# Designing a minibinder against a bacterial ester cyclase

The target is a bacterial ester cyclase, possibly a single domain of it: MTNQESNKNLIRHWLANGNNGFSAGFKDYISLDFVGHSRDGVIDFHELQRLELAFVEAFPDSHYSVEDLIAENDRVVLRVTTRGTHRKEFHGIAPTNRKVEFTGIVIYRIQDGKIVECWDEINFAHLWKQITE

The starting minibinder: MKYGINDLPKILSKEQRKNVFRYLYKLFYRLIKEFKIQTFEELIDAIENNPELSVKFAFRMMGISDEKYDLVEDVVYEYVFKKALKDVKKEEQ

Predicted structure:
């Protein structure tokens, strides 16, 4: 198995953990030195954990579908579709029980079999419209 | 240098204003009922003491930069709070 194939498998397992409510926890997938970059700022391991668990709490049936995985060197690019049902408050929006679907692209940097850094572009504006309009 | 509610169109688009008022009204109405809020200070405390609630994030989702949020926050909060509080009190009669 190539290093790129091993890195892609890590991302597949990471998303499978997410599809199981992160029941396997974070430490086997995410480095404690993790740095995440998004439009809303830079986050560390603990903030990533808080944000992911808060999302799953609000959308308990959330499911991450892998549309594409592209690996080169120590990077994996994920194209993902997220689906779920809005069951609990999300940033001041009371539960709507609406089904949602939105997409994203994430670049993961992997070191020593763990995710050490990511850059995400997730269409949260599309999610927002589905639960507010 | 002062921004009143009538100056809002200089900063926010018509669509942004509609989305902001709808979002804040629903949020404030619910907070006022849930926490029996009677003053603006109590509303602000309820928002600031909830780490899982980011109104700034909601504004970004409506296409409003952090800079514009900071410019309009007080004005839109006060305007919407007065309306929501009045409506909660009217419903309770």
């Amino acid at each position: 198995m190539t290093n790129q194939e091993s890195n892609k498998n890590l991302i597949r397992h990471w998303l499978a953990n997410g599809n199981n409510g992160f029941s396997a926890g974070f430490k086997d997938y995410i480095s404690l030195d993790f740095v995440g970059h998004s439009r809303d700022g830079v986050i560390d391991f603990h903030e990533l954990q808080r944000l992911e668990l808060a999302f799953v709490e609000a959308f308990p049936d959330s499911h991450y579908s892998v549309e594409d995985l592209i690996a080169e060197n120590d990077r994996v690019v994920l194209r993902v579709t997220t689906r779920g049902t809005h069951r609990k408050e999300f940033h001041g929006i009371a539960p709507t029980n609406r089904k949602v679907e939105f997409t994203g692209i994430v670049i993961y940097r992997i070191q020593d079999g763990k995710i050490v850094e990511c850059w995400d572009e997730i269409n949260f504006a599309h999610l927002w419209k589905q639960i507010t309009e | 240098m002062k921004y009143g509610i009538n100056d809002l169109p200089k900063i926010l688009s018509k669509e942004q204003r509609k989305n902001v008022f709808r979002y804040l009204y629903k949020l404030f109405y619910r907070l006022i009922k849930e926490f029996k809020i009677q003053t603006f200070e109590e509303l602000i405390d309820a928002i600031e003491n909830n780490p899982e609630l980011s109104v700034k994030f909601a504004f970004r989702m409506m296409g409003i930069s952090d800079e514009k949020y900071d410019l309009v926050e007080d004005v839109v909060y006060e305007y919407v709070f007065k309306k929501a509080l009045k409506d909660v009190k009217k419903e309770e009669q």

All structures and binding outcomes here are computed by a prediction model, not measured.

## Helix 4 and the target's aromatic residues

What does S54V+F57L do to the starting binder? It brings a large predicted loss, with no reliable pose. Binder F57, in helix 4, originally rests against target H91, F124 and W128, while loop residue S54 grazes H91. Leucine may cover these rings less well than phenylalanine, though the edits cannot be separated.

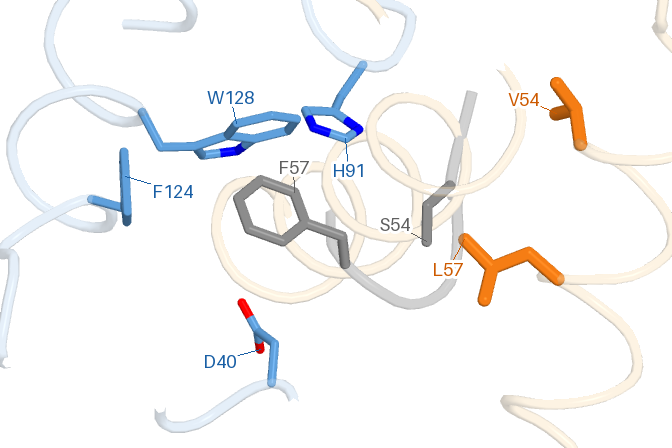
S54V+F57L laid onto the earlier pose near target D40, H91, F124 and W128, with old side chains gray, new ones orange and target residues blue. Here and below, any dashes link polar atoms that lie close in one sampled model; the text goes by what most predictions agree on, which may be fewer bonds.

How does A58I+M62I, both in helix 4, compare? The score is essentially unchanged, so the starting design remains the incumbent. Binder I58 adds target H91 to alanine's contact with W128, and I62 presses on W128 where methionine only brushed it. Other contacts form too, although binder Y23 leaves W128. More packing does not guarantee a gain.

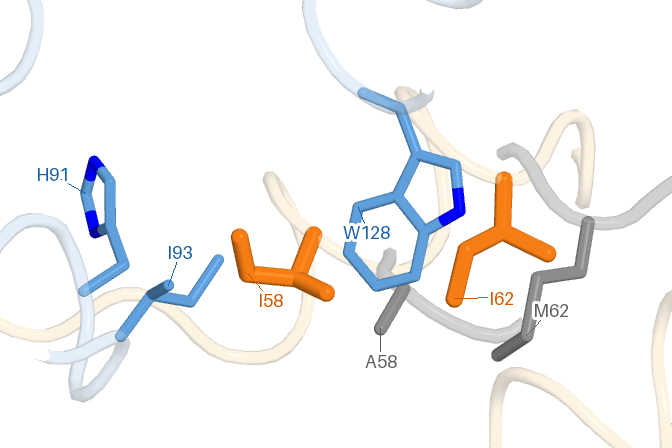
A58I+M62I beside target H91, I93 and W128.

What comes of R30K+A58I? A large predicted gain makes this the incumbent, and both edits carry forward. In helix 2, binder K30 keeps arginine's salt bridge to target E89 but drops its hydrogen bond to the G92 backbone. The larger, nonpolar I58 again spans target H91 and W128. Binder N19 also reaches target W128, F57 reaches L51, and the L53 backbone bonds to R50. Those additions appeared in the previous step too, so the contacts do not explain the gain, and neither edit is tested alone.

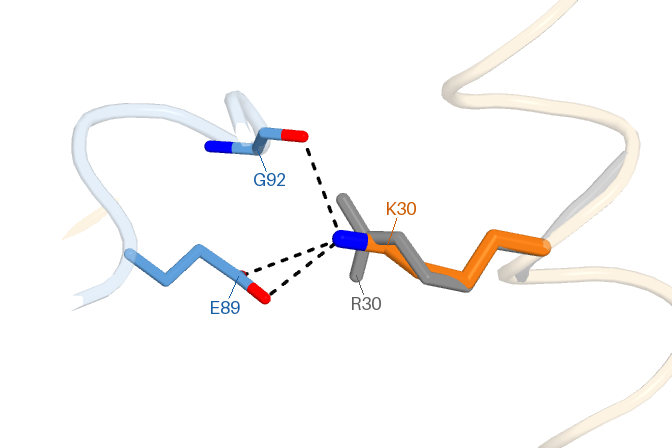
R30K near target E89 and G92, with the old binder laid onto the new pose.

## The binder's loop and flanking helices

Where does L53K+R60H leave the design? It is far inferior by the score and cannot be placed with confidence. The incumbent's loop residue L53 lies against target H91, and R60, in helix 4, against D40. Lysine puts charge at a packing position, while the shorter, mostly neutral histidine may suit an acidic neighbour less well.

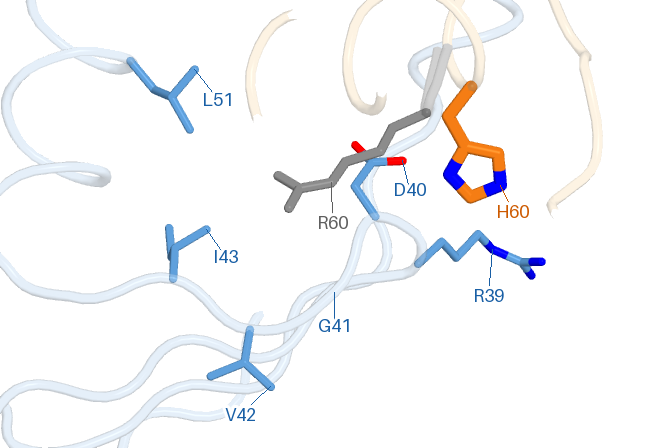
R60H among target R39, D40, G41, V42, I43 and L51.

And what about L53M+R60L? The predicted loss is again large. Binder M53 preserves both the backbone hydrogen bond to target R50 and the packing on H91, but L60 only skims target S38 and D40. Losing a long, positive side chain beside D40 is the likelier cause.

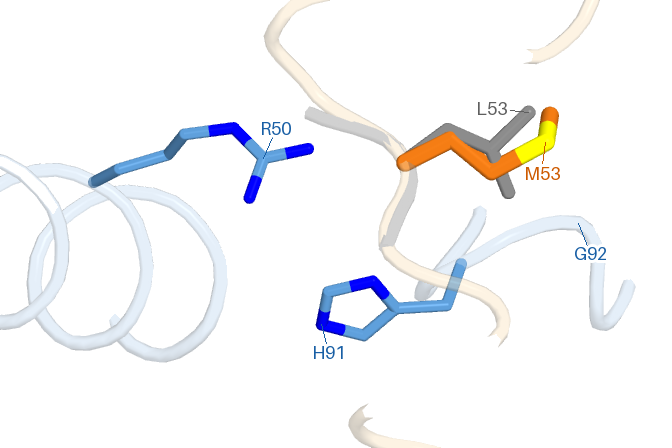
L53M with target R50, H91 and G92.

How does N19T+S54T fare? It scores far below the incumbent, and its pose is uncertain. Binder N19, in helix 2, had touched target W128, and the S54 backbone had bonded to H91. Threonine branches close to the backbone, which could disturb either the helix or the loop.

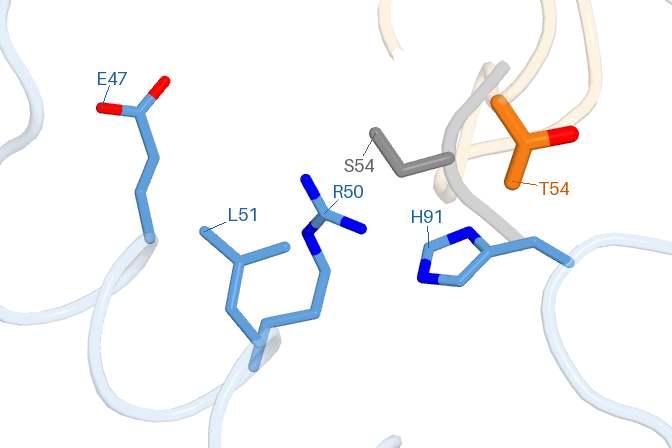
S54T near target E47, R50, L51 and H91.

What follows from R60F+M62V in helix 4? A large predicted loss follows, with no dependable binding mode. Phenylalanine replaces binder R60's positive charge beside target D40, and valine shortens the side chain resting on W128. Isoleucine at 62 was tolerated alongside A58I, which tentatively points to position 60.

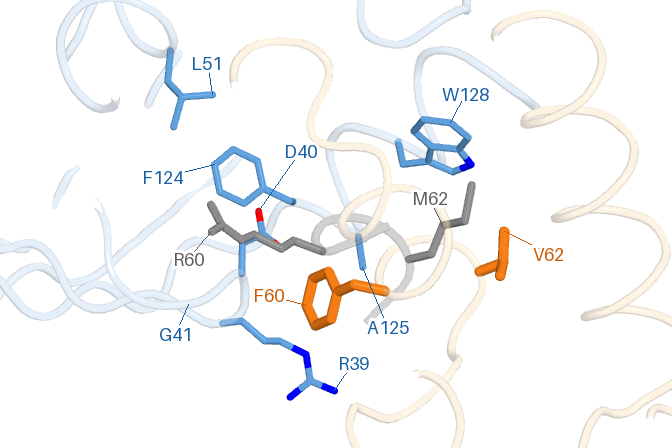
R60F+M62V with target R39, D40, G41, L51, F124, A125 and W128.

What is the effect of L27E+M61L? The variant is far inferior by the score and has no trustworthy pose. In the incumbent, helix 4's M61 nestles among target F90, F124, L127 and W128, where branched leucine may fit less easily than flexible methionine. L27E also puts a charge in helix 2, at a position that had grazed target G92.

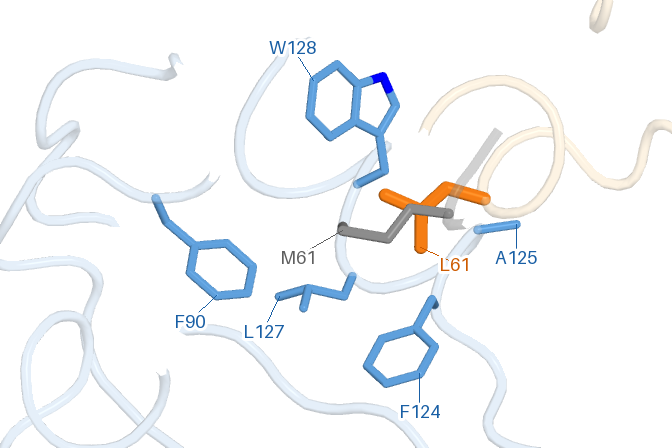
M61L among target F90, F124, A125, L127 and W128.

How does K30R+P51M turn out? The model predicts a large loss. Binder R30 keeps the salt bridge to target E89 and regains its bond to G92. In the loop, however, P51's backbone bond to target R50 gives way to M51's faint contact with H91 and G92. Binder E52 and L53 lose their backbone bonds, and L53 shifts from target H91 to E47, R50 and L51. Proline's rigidity may have held the loop in register, though the arginine could share the blame.

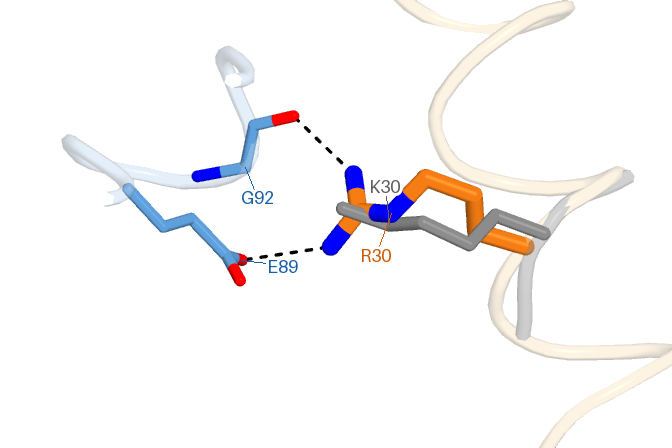
K30R beside target E89 and G92.

What happens with N19L+M61I? The score falls far, and the pose becomes unreliable. Binder N19 had bordered target W128, and M61 had filled the nonpolar patch around F124. Both replacements are hydrophobic, so greasiness alone seems insufficient. As with leucine, branching at 61 may spoil the fit.

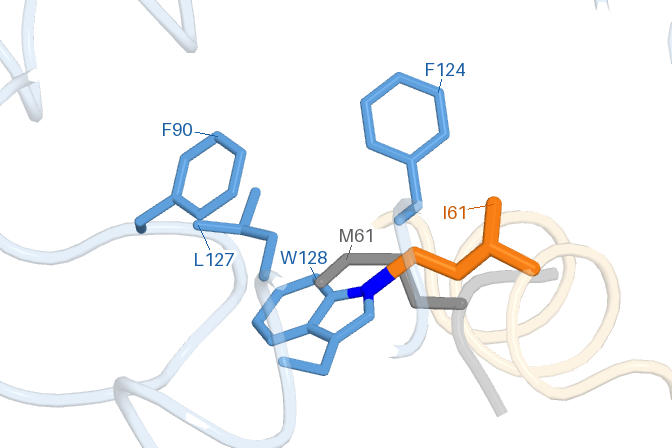
M61I among target F90, F124, L127 and W128.

Where does F57L+S65G land? It lands far below the incumbent by the score, without a credible pose. Binder F57 now contacts target L51, F90, H91 and F124, whereas S65, in the loop after helix 4, just brushes D40. Glycine may loosen that loop, but a second loss with F57L suggests that the ring matters.

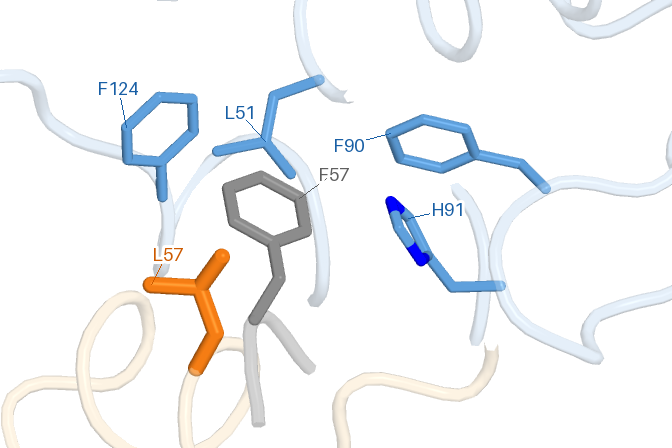
F57L facing target L51, F90, H91 and F124.

What does S54N+D66E yield? It yields a large predicted loss. Binder N54 keeps the backbone bond to target H91. In helix 5, D66 had touched target G41 and made a backbone-to-backbone hydrogen bond with D40, while the longer E66 merely leans on D40. Binder R60 gains a salt bridge to target D120 and contact with F124, but P51 and L53 lose their bonds to R50. The new contacts apparently cannot replace those backbone anchors.

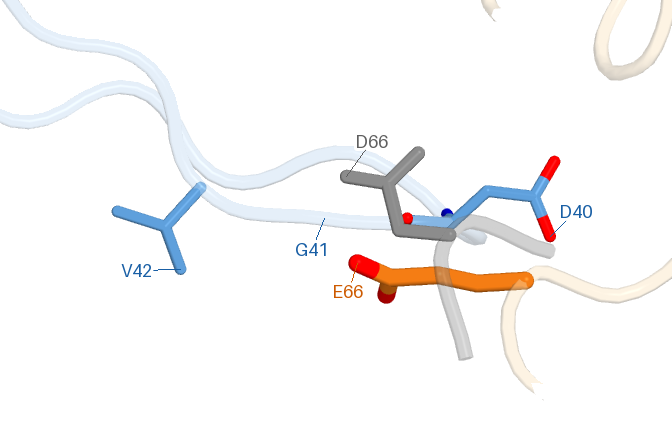
D66E beside target D40, G41 and V42.

## Around target H91 and W128

How is R22L+F57D judged? It is far inferior by the score, and no convincing pose emerges. Binder R22, in helix 2, had only marginal contact with target T132. F57D is the likelier cause, since it swaps a well-packed ring for a small, charged group in largely nonpolar surroundings.

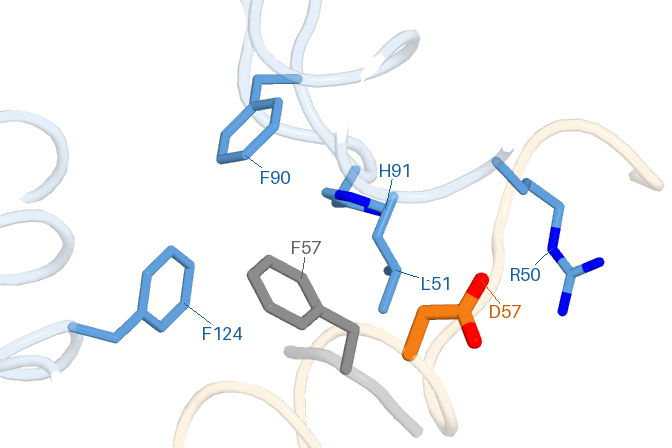
F57D near target R50, L51, F90, H91 and F124.

What does Y23N+G63A change? The result is a large predicted loss and an unresolved pose. From helix 2, binder Y23 had bonded to the backbone of target H91 and rested on I93, and asparagine is probably too short to do both. Loop residue G63 had skimmed target R39 and D40, and alanine may restrict the turn there.

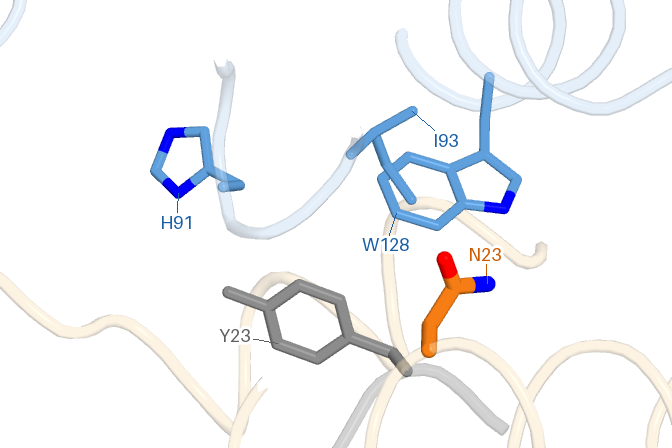
Y23N with target H91, I93 and W128.

How does E52K+F57G compare with the incumbent? It scores far lower, with no secure placement. Binder E52, in the loop, sits close to the like-charged target E57, so lysine could in principle help. Any benefit may be masked by glycine, which removes binder F57's entire ring and tends to destabilize helices.

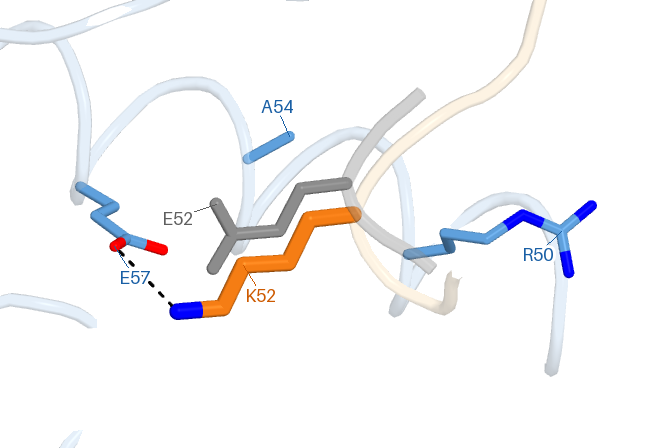
E52K near target R50, A54 and E57.

What results from the loop edits E52L+L53E? The predicted loss is large, and the pose is in doubt. Leucine at binder position 52 removes the negative charge near target E57, but glutamate at 53 introduces one where leucine had packed on target H91. That second edit plausibly costs more than the first could repay.

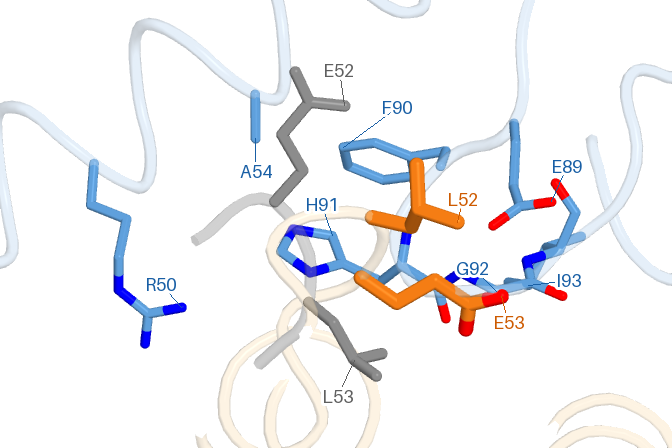
E52L+L53E laid onto the earlier pose near target R50, A54, E89, F90, H91, G92 and I93.

And N50D+M62H? This pair is far inferior by the score and lacks a firm pose. Binder N50, in the loop, had only slight contact with target R50, and an opposite charge there does not rescue the pair. The more polar histidine may be a poor substitute for binder M62 against target W128.

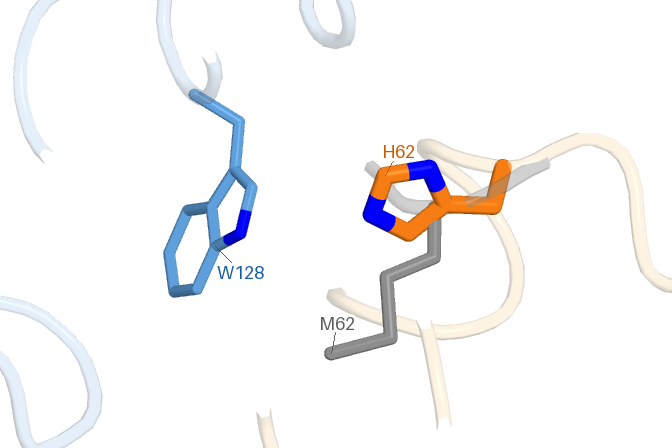
M62H beside target W128.

## The loop facing target R50 and E57

What does E52L+Y69F do? It gives a predicted gain, clear though not large, and both edits pass into the new incumbent. Binder L52 keeps the backbone bond to target H91 and packs on A54 and E57, replacing a like-charge encounter with nonpolar contact. Position 69, in helix 5, makes no lasting target contact with either side chain. E52L is the likelier contributor, which would implicate L53E in the earlier loss, but an indirect effect of Y69F remains possible.

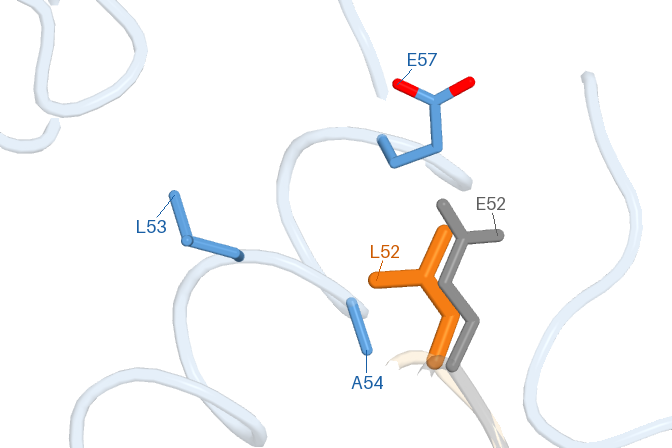
E52L with target L53, A54 and E57.

How does L53N+S54Q fare? A large predicted loss leaves the incumbent in place, and the variant has no well-defined pose. Binder L53 and S54 had tied the loop to target R50 and H91 through their backbones. Asparagine gives up leucine's nonpolar packing on H91, and glutamine may crowd the loop.

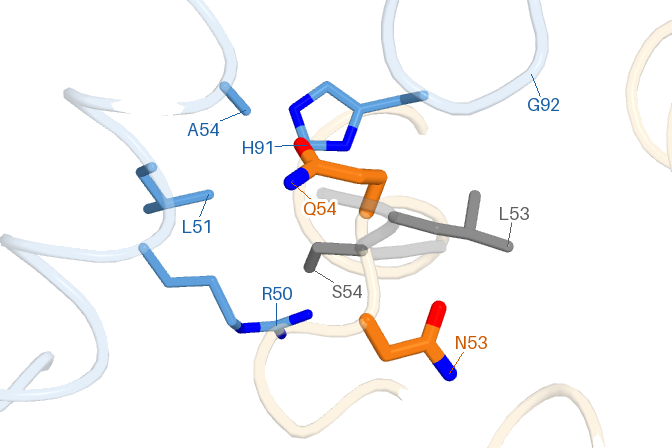
L53N+S54Q laid onto the earlier pose near target R50, L51, A54, H91 and G92.

## What this target wants from a binder

The best design carries R30K+E52L+A58I+Y69F. It is far superior to the start by the score, and its interface is predicted with confidence.

Its sequence is: MKYGINDLPKILSKEQRKNVFRYLYKLFYKLIKEFKIQTFEELIDAIENNPLLSVKFIFRMMGISDEKFDLVEDVVYEYVFKKALKDVKKEEQ

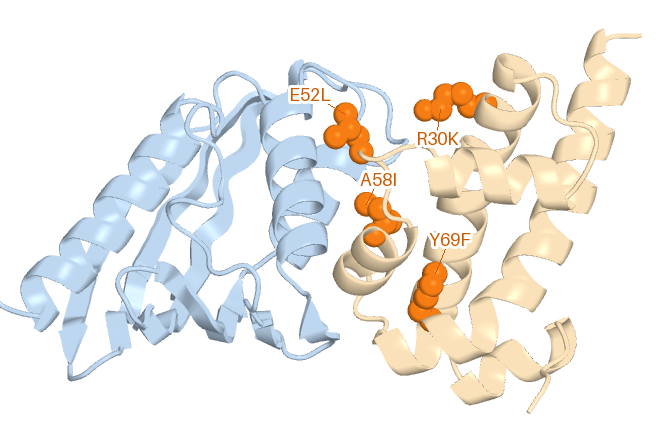
The final complex, with the target pale blue, the binder pale orange and side chains that differ from the start as orange spheres.

The predictions favor a nonpolar face on binder helix 4 against target F90, H91, F124, L127 and W128: an aromatic ring at 57, isoleucine at 58, unbranched methionine at 61 and a hydrophobic side chain at 62. In the loop, they favor leucines at 52 and 53, with P51 and a small S54, preserving backbone bonds to target R50 and H91.

At the edges, they favor binder N19 against target W128, Y23 reaching H91 and I93, and D66 pairing with the D40 backbone. Positive side chains suit the acidic rim: in the final model, binder K30 bridges to target E89 and also bonds to G92, while R60 lies against D40 and bridges to E47.

The predictions disfavor shrinking binder F57 or Y23, branching at 61, polar side chains at 53, replacing R60, and probably a negative charge facing target E57. Because every step pairs two edits, these preferences remain inferences.